The target was small ribosomal subunit protein uS10, with this sequence: MSQQARVRLAGTSPEDLDDICADVREIANKTGVELSGPVPLPTKTLEVPSRKSPDGEGTATWEHWEMRVHKRLIDIDADERALRQLMRIQVPNDVSIEIVLED

The starting binder was a nanobody, numbered here sequentially along its chain: QVQLVESGGALVQPGGSLRLSCAASGFTSSIAMMRWYRQAPGKEREWVAGILLSSGLTSYEDSVKGRFTISRDDARNTVYLQMNSLKPEDTAVYYCAANGVFPPPPGGNYYYWGQGTQVTVSS

Backbone model:
């Protein structure tokens, strides 16, 4: 039964995403499975309203905080050893990892 | 907003058992994976166990394999950590954490953390 796991990464730091992609590749190498990607997906731009207003100090201003969400897609053979190692990946606070099994 | 609340932490003797609960509320459909972490005094927070909500696949840190079991109750939006054969080195604050789905809903986050529950294993 051949099955693939689709790993989706999203985060605000492309450097952190690339580090995770390297970890996924190392898992694939150690477990002897095939890996496709990483494929960068379109970057999503989110506007986050924020106030840059010191408490009783300085000039009160509105600041538009822009958050860019970078994305990566990796397909890896759904070997059980590889999947269990993927679930252990230590991700930075600014990275989300989603693993979905595909048939 | 997704909120995670841990409960079940207690003082227990070595060899004992505890079941921790992590109840999720809010947009729980925005959660892809649930994880348990722990942090002992003066140490860095470490990953303990995780469950992939799409499939129910679980994974464990080596020192807890065979002693800890993660499970879920989708009807209650709750994840459990059954801890058996507890040792003094398991003493820590246990946190549940959630990794959000891709993409997050408007105003959502990629991470959610609970407040923690204290587990103390002492004779």
């Amino acid at each position: 039964m051949s099955q693939q796991a689709r790993v989706r990464l999203a985060g605000t730091s492309p450097e952190d995403l690339d580090d995770i992609c390297a970890d996924v590749r190392e898992i694939a190498n150690k477990t002897g499975v095939e890996l496709s990607g990483p494929v960068p997906l379109p970057t999503k731009t989110l506007e986050v309203p924020s106030r840059k207003s010191p408490d009783g100090e300085g000039t009160a201003t509105w600041e538009h905080w822009e958050m860019r969400v970078h994305k990566r897609l990796i397909d890896i053979d759904a070997d059980e050893r590889a999947l269990r190692q993927l679930m252990r990946i230590q991700v930075p606070n600014d990275v989300s990892i989603e693993i979905v099994l595909e048939d | 907003q997704v909120q995670l609340v841990e409960s079940g932490g207690a003082l227990v003797q070595p060899g004992g058992s505890l079941r921790l609960s992590c109840a999720a509320s809010g947009f729980t459909s925005s959660i892809a994976m649930m994880r348990w972490y722990r942090q002992a005094p003066g140490k860095e927070r470490e990953w303990v166990a995780g469950i992939l909500l799409s499939s129910g696949l679980t994974s464990y840190e080596d020192s807890v394999k065979g002693r800890f079991t993660i499970s879920r109750d989708d009807a209650r939006n709750t994840v459990y950590l059954q801890m058996n054969s507890l040792k003094p080195e398991d003493t820590a604050v246990y946190y549940c954490a959630a990794n959000g789905v891709f993409p997050p809903p408007p105003g959502g986050n990629y991470y959610y953390w609970g407040q923690g529950t204290q587990v103390t294993v002492s004779s």

All structures and effects on binding were computed, so they are presumably reasonable guesses, not measurements.

The first mutant changed the binder's Thr58 to Trp in CDR2 and Gly100 to Gln in CDR3. The old residues made backbone hydrogen bonds to the target's Arg84 and Ser96, respectively. Together the replacements yielded a predicted looser binder than the template, meaning the best design so far, here the starting nanobody. No reliable pose emerged, and neither replacement could be singled out as the cause.

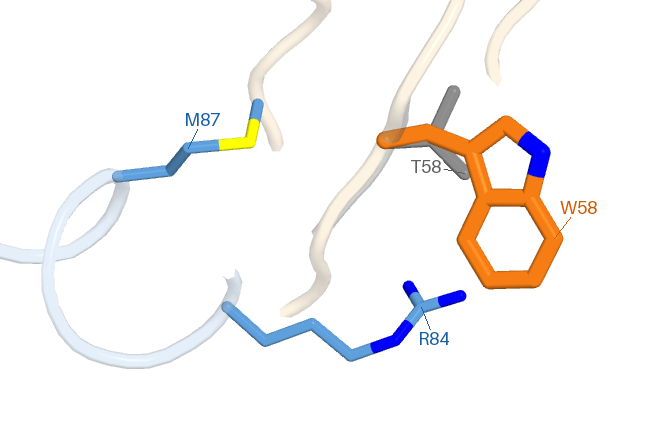
Thr58 to Trp is laid onto the template's pose, with the old side chain gray, the new one orange, and the target's Arg84 and Met87 blue. Here and below, any dashes link polar atoms that lie close in one sampled model; only those that persist from model to model count as bonds in the text.

The next mutant changed Leu52 to Thr in CDR2, where the leucine rested against the target's Ile99. Once threonine was in the sequence, the expected affinity was lower. The binder could not be placed with confidence, but a shorter, polar side chain was probably a poor partner for isoleucine.

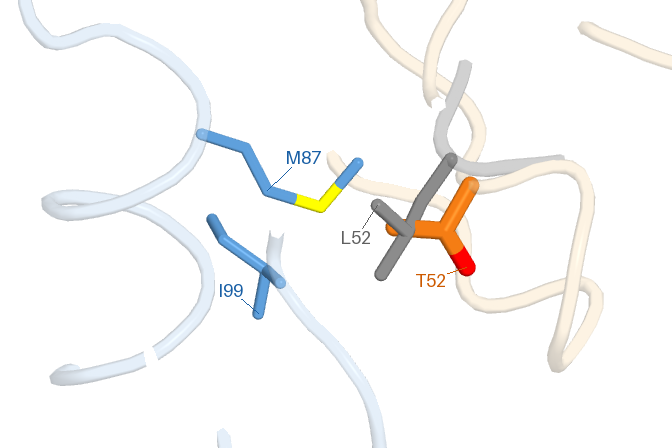
Leu52 to Thr is shown with the target's Met87 and Ile99.

Then came Phe102 to Leu and Tyr111 to Ser, both in CDR3. The phenylalanine lay against the target's Arg8, Ala10 and Lys71 and made a backbone hydrogen bond to its Glu98, while the tyrosine grazed its Val91 and Asn93. For predicted binding, the result was parity with the template, which was kept. Leu102 only brushed the target's Ser96, and Ser111 its Pro92, Asn93 and Val95. Apparently neither aromatic ring was essential.

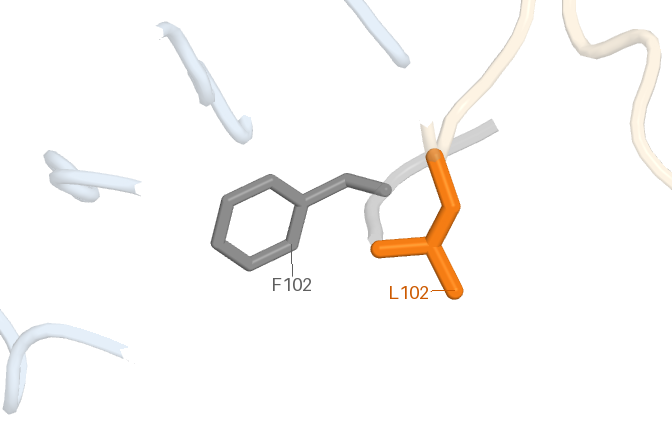
Phe102 to Leu is shown with the template laid onto the new pose and no target residue near enough to draw.

Another mutant paired Arg35 to Asn with Phe102 to Leu. Arg35, in CDR1, hydrogen-bonded to the backbone of the target's Ile89, and Phe102 lay on the patch around the target's Ala10. With both replacements in place, modelled binding was far weaker than for the template, and no trustworthy pose was found. Since Leu102 had just been tolerated, suspicion fell on the loss of the arginine.

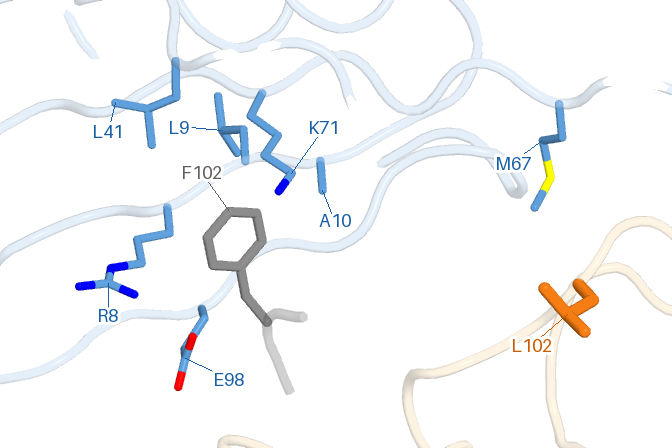
Phe102 to Leu is laid onto the template's pose, near the target's Arg8, Ala10, Lys71 and Glu98.

Leu57 to Phe in CDR2 was tried with Tyr110 to Asp in CDR3. The leucine touched the target's helical residues Leu83 and Met87, and the tyrosine leaned on its Ser96. The pair reduced predicted affinity and left the pose uncertain. A ring may have crowded the helix, or a short, charged aspartate may have failed to cover the same surface as tyrosine.

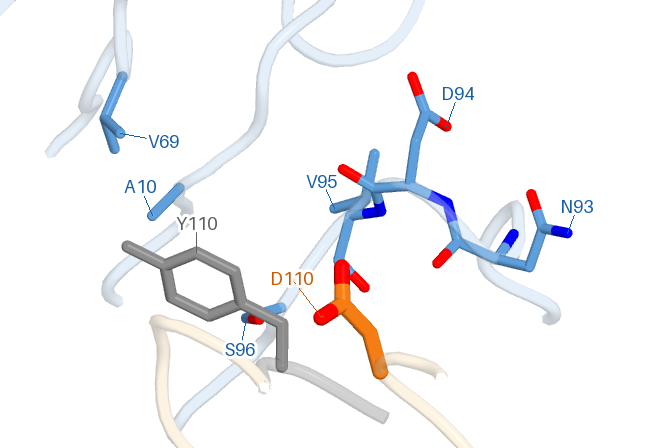
Tyr110 to Asp is shown with the target's Ala10, Val69 and the stretch from Asn93 to Ser96.

Arg35 to Asp, made alone, replaced the binder side chain that reached the backbone of the target's Ile89. Its computed effect on binding was strongly negative, and the complex had no dependable arrangement. Arginine is long and can donate hydrogen bonds to backbone carbonyls, whereas aspartate is short and negatively charged, so it presumably could not do that job.

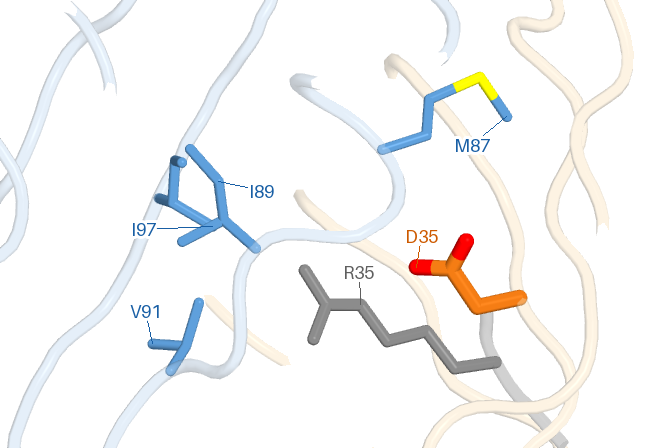
Arg35 to Asp is shown with the target's Met87, Ile89, Val91 and Ile97.

Back in CDR3, Phe102 to Ser and Tyr111 to Lys replaced the ring lying by the target's Ala10 and the ring skimming its Val91 and Asn93. They yielded a binder predicted to be equivalent to the template, and were not carried forward. Ser102 had no steady contact, but Lys111 hydrogen-bonded to the backbone of the target's Val91 and lay against its Asn93. The binder's Tyr110 also gained a backbone-to-backbone hydrogen bond with that asparagine. These gains may have offset what was lost.

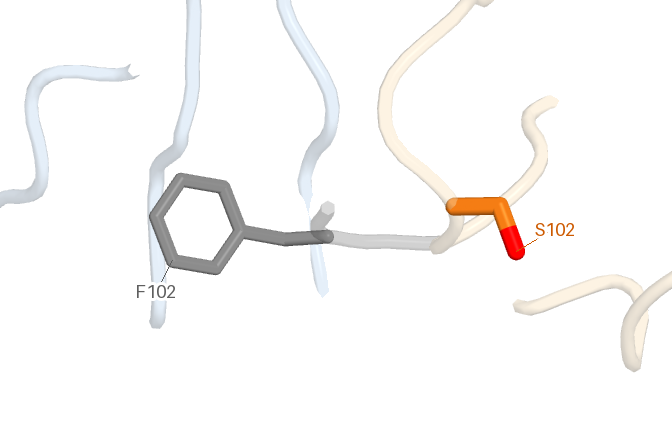
Phe102 to Ser is shown with the template laid onto the new pose and no target residue within drawing range.

Arg35 to Trp and Phe102 to Tyr altered the binder residues that met the target at Ile89 and around Ala10, respectively. Once they were in the sequence, the expected affinity was far lower, with no convincing pose. Tyrosine adds only a hydroxyl at a position that had tolerated bigger changes, so the likelier cause was that a rigid tryptophan could not stand in for arginine.

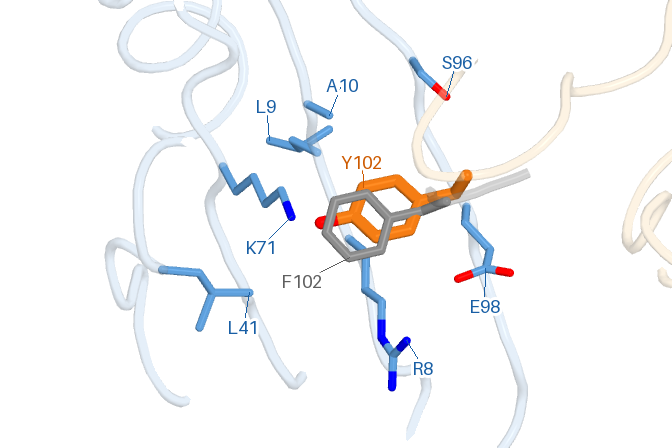
Phe102 to Tyr is shown near the target's Arg8, Ala10, Lys71 and Glu98.

Next was Ala32 to Ser in CDR1, where the alanine made only glancing contact with the target's Glu98. For predicted binding, the result was a gain, and this mutant became the template. Ser32 settled against that glutamate and hydrogen-bonded to the backbone of the target's Ile99, while the binder's Trp113 gained a hydrogen bond to the target's Asn93. The hydroxyl probably helped by engaging the strand's backbone with little added bulk.

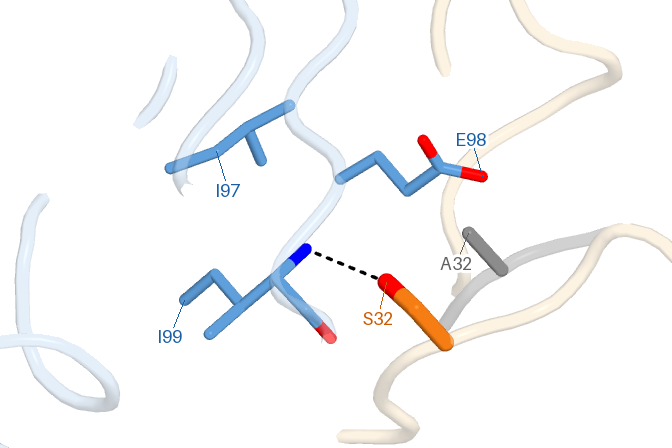
Ala32 to Ser is shown with the target's Ile97, Glu98 and Ile99.

On that template, Asn99 to Val changed a CDR3 residue that lightly touched the target's Ile97. With valine in place, modelled binding was weaker. Val99 made the same light contact, but the binder's Tyr110 came off the target's Ala10, and its Trp113 lost the bond to the target's Asn93. The local contact did not explain the loss, though a branched side chain might have reshaped the loop.

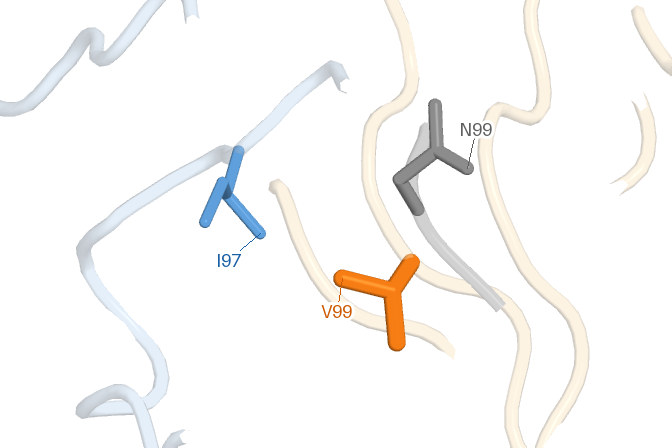
Asn99 to Val is shown with the target's Ile97.

One position along CDR3 came Gly100 to Leu. In this template the glycine only brushed the target's Ser96. The replacement enhanced predicted affinity and was carried forward. The pose shifted, and Leu100 made a backbone hydrogen bond to that serine. The binder's Ser32 bonded to the target's backbone at Ile97, and framework Trp47 did so at Met87 while also meeting the target's Arg84. In exchange, the binder's Met33 left the target's Met87, and its Leu57 left the target's Glu80 and Arg84. Leucine may have acted by restricting a flexible loop more than by supplying a hydrophobic contact.

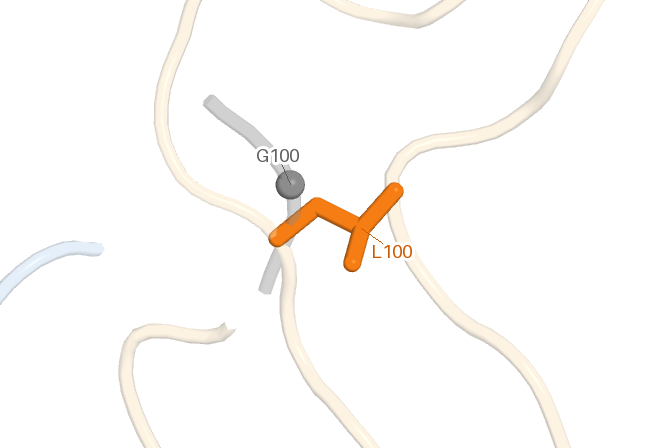
Gly100 to Leu is shown with no target residue close enough to draw.

The following mutant combined Met33 to Arg in CDR1 with Leu57 to Val in CDR2. The methionine now rested on the target's Ile99, and the leucine on its Leu83 and Leu101. The computed effect on binding was strongly negative, and the binder's placement was unresolved. Pushing a charge into a hydrophobic patch was a plausible cause, although neither replacement was tried alone.

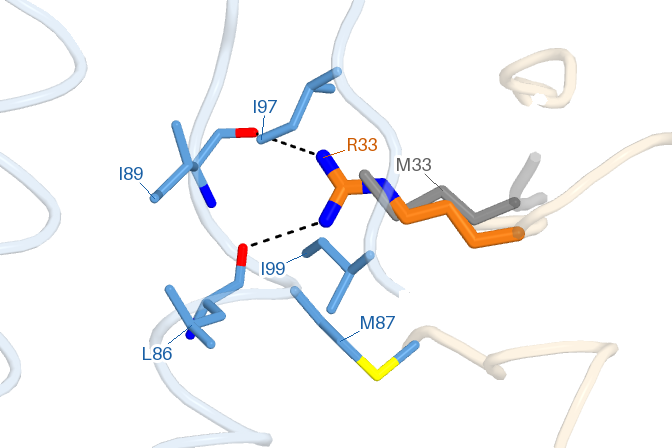
Met33 to Arg is shown with the target's Leu86, Met87, Ile89, Ile97 and Ile99.

Within CDR2, Leu52 to Val was paired with Ser54 to Gly. The leucine lay against the target's Met87 and Ile99, and the serine skimmed its Ile99 and Val100. This yielded a binder predicted to match the template, which stayed as it was. Val52 kept the leucine's partners, Gly54 made no lasting contact, and the binder's Trp47 lost its bond to the target's backbone. Valine is about the size of the threonine tried earlier, which suggested that hydrophobic character mattered more than length at position 52.

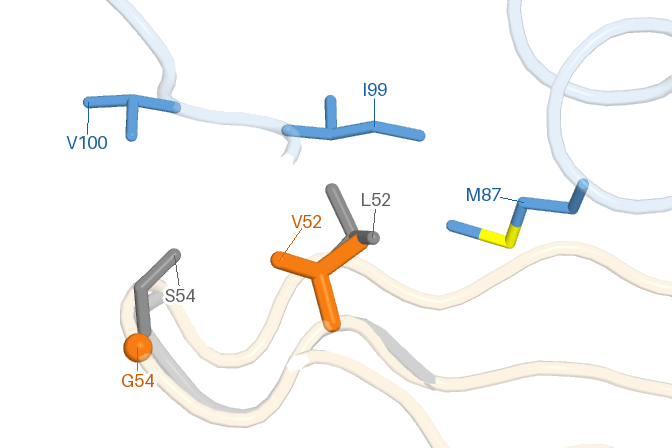
Leu52 to Val and Ser54 to Gly are shown with the target's Met87, Ile99 and Val100.

In CDR3, Leu100 to Phe came with Asn109 to Arg. The leucine had its backbone hydrogen bond to the target's Ser96, and the asparagine sat against the target's Asn93. Once both were in the sequence, the expected affinity was higher, making this the new template. Phe100 lightly touched the target's Ser96 and Ile97, and Arg109 stayed against its Asn93. The binder's Met33 lost contact with the target's Ile99, as did its Trp47 with the target's Met87. These contacts did not explain the gain, and neither replacement could be credited alone.

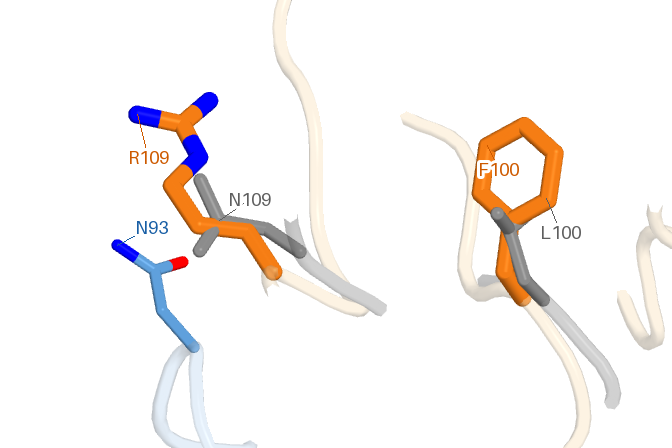
Leu100 to Phe and Asn109 to Arg are shown with the target's Asn93.

Then came Leu57 to Ala in CDR2 and Tyr111 to Gln in CDR3. The leucine pressed on the target's Leu83 and Leu101, and the tyrosine grazed its Val91 and Asn93. With these in place, modelled binding was stronger, and both joined the template. Ala57 made only light contacts, while Gln111 hydrogen-bonded to the backbone of the target's Val91. The binder's Trp47 regained the target's Met87, its Leu52 reached the target's Leu101, and its Glu61 formed a salt bridge with the target's Arg88. A smaller residue may have let the framework settle against the helix, or the glutamine's bond may have been responsible.

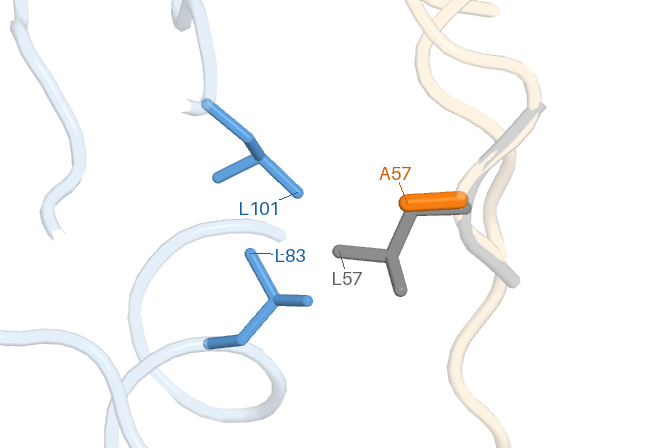
Leu57 to Ala is shown with the target's Leu83 and Leu101.

Arg35 to Ser was combined with Leu52 to His. By now the binder's arginine bonded to the target's backbone at Met87 and Ile89, and the leucine nestled among the target's Met87, Ile99 and Leu101. The pair sharply reduced predicted affinity, and no credible pose remained. This resembled every other mutant lacking Arg35, though a polar histidine in the hydrophobic patch may have added to the loss.

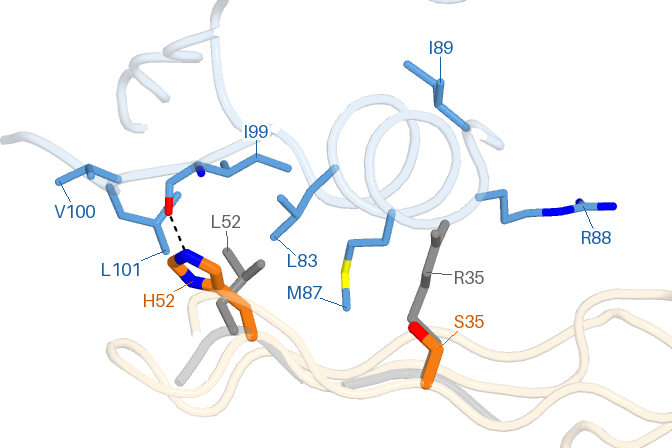
Leu52 to His and Arg35 to Ser are shown near the target's Met87, Ile89, Ile99 and Leu101.

Another mutant changed Ser32 to Met in CDR1 and Ser55 to Thr in CDR2. Ser32 bonded to the backbone of the target's Ile97 and touched its Glu98, while Ser55 brushed its Leu101. The computed effect on binding was negative. Met32 lay along the target's Ile97, Glu98 and Ile99 without the hydrogen bond, and the binder's Asn99 lost its packing against the target's Ile97. Extra bulk may have been a poor trade for the hydroxyl, but Thr55 could also have contributed.

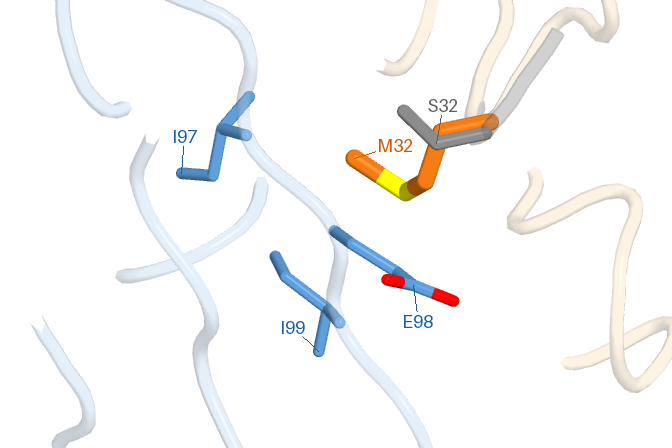
Ser32 to Met is shown with the target's Ile97, Glu98 and Ile99.

Ser55 to Leu changed only that CDR2 serine at the edge of the target's Leu101. For predicted binding, the result was a large loss relative to the template. Leu55 packed against the target's Val100 and Leu101, the binder's Asn99 bonded to the target's backbone at Val95 and Ile97, and its Phe102 met the target's Lys71. However, the binder's Leu52 lost the target's Leu101. The new leucine may have displaced it, though the contacts hardly explained so large a drop.

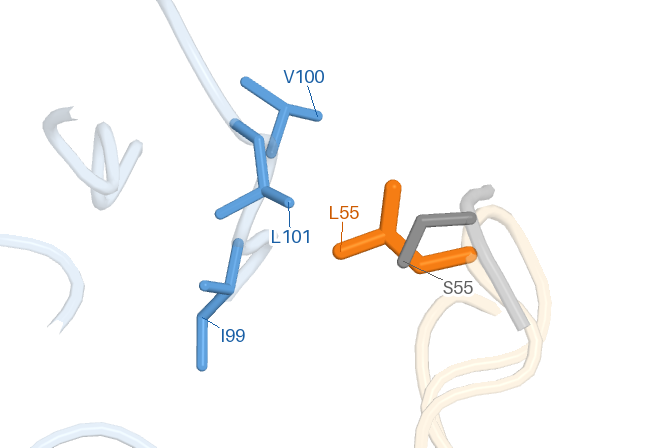
Ser55 to Leu is shown with the target's Ile99, Val100 and Leu101.

The best design overall thus carried Ala32 to Ser, Leu57 to Ala, Gly100 to Phe, Asn109 to Arg and Tyr111 to Gln. It had a confidently modelled interface and was predicted to bind far better than the starting nanobody. Its sequence was: QVQLVESGGALVQPGGSLRLSCAASGFTSSISMMRWYRQAPGKEREWVAGILLSSGATSYEDSVKGRFTISRDDARNTVYLQMNSLKPEDTAVYYCAANFVFPPPPGGRYQYWGQGTQVTVSS

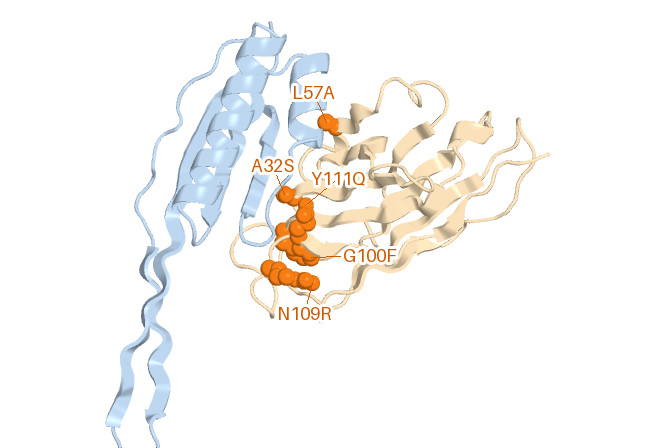
The whole final complex is shown with the target pale blue, the binder pale orange, and the side chains that differ from the start as orange spheres.

So what did this target want from a binder? Above all, the predictions favored hydrogen bonds to its backbone, from arginine at binder position 35 to the target's Met87 and Ile89, and from a small serine at 32 to the strand around its Ile97. They favored an aliphatic residue at 52 against the target's Met87, Ile99 and Leu101. In CDR3 they favored asparagine at 99 and leucine or phenylalanine at 100, while Arg109 and Gln111, like Ala57 in CDR2, were supported only as members of pairs. In the final model, the binder's Tyr110 followed the target from Asn93 to Ser96, and its Trp47 and Ser59 lay on the helix. Framework Glu61, Asp62 and Lys65, never varied, formed salt bridges with the target's Arg88, Arg84 and Glu80, respectively.

Binder position 102 appeared forgiving. The predictions argued against giving up Arg35, making position 52 polar or enlarging position 55, and, less certainly, against bulk at 32 or 57, arginine at 33 and aspartate at 110.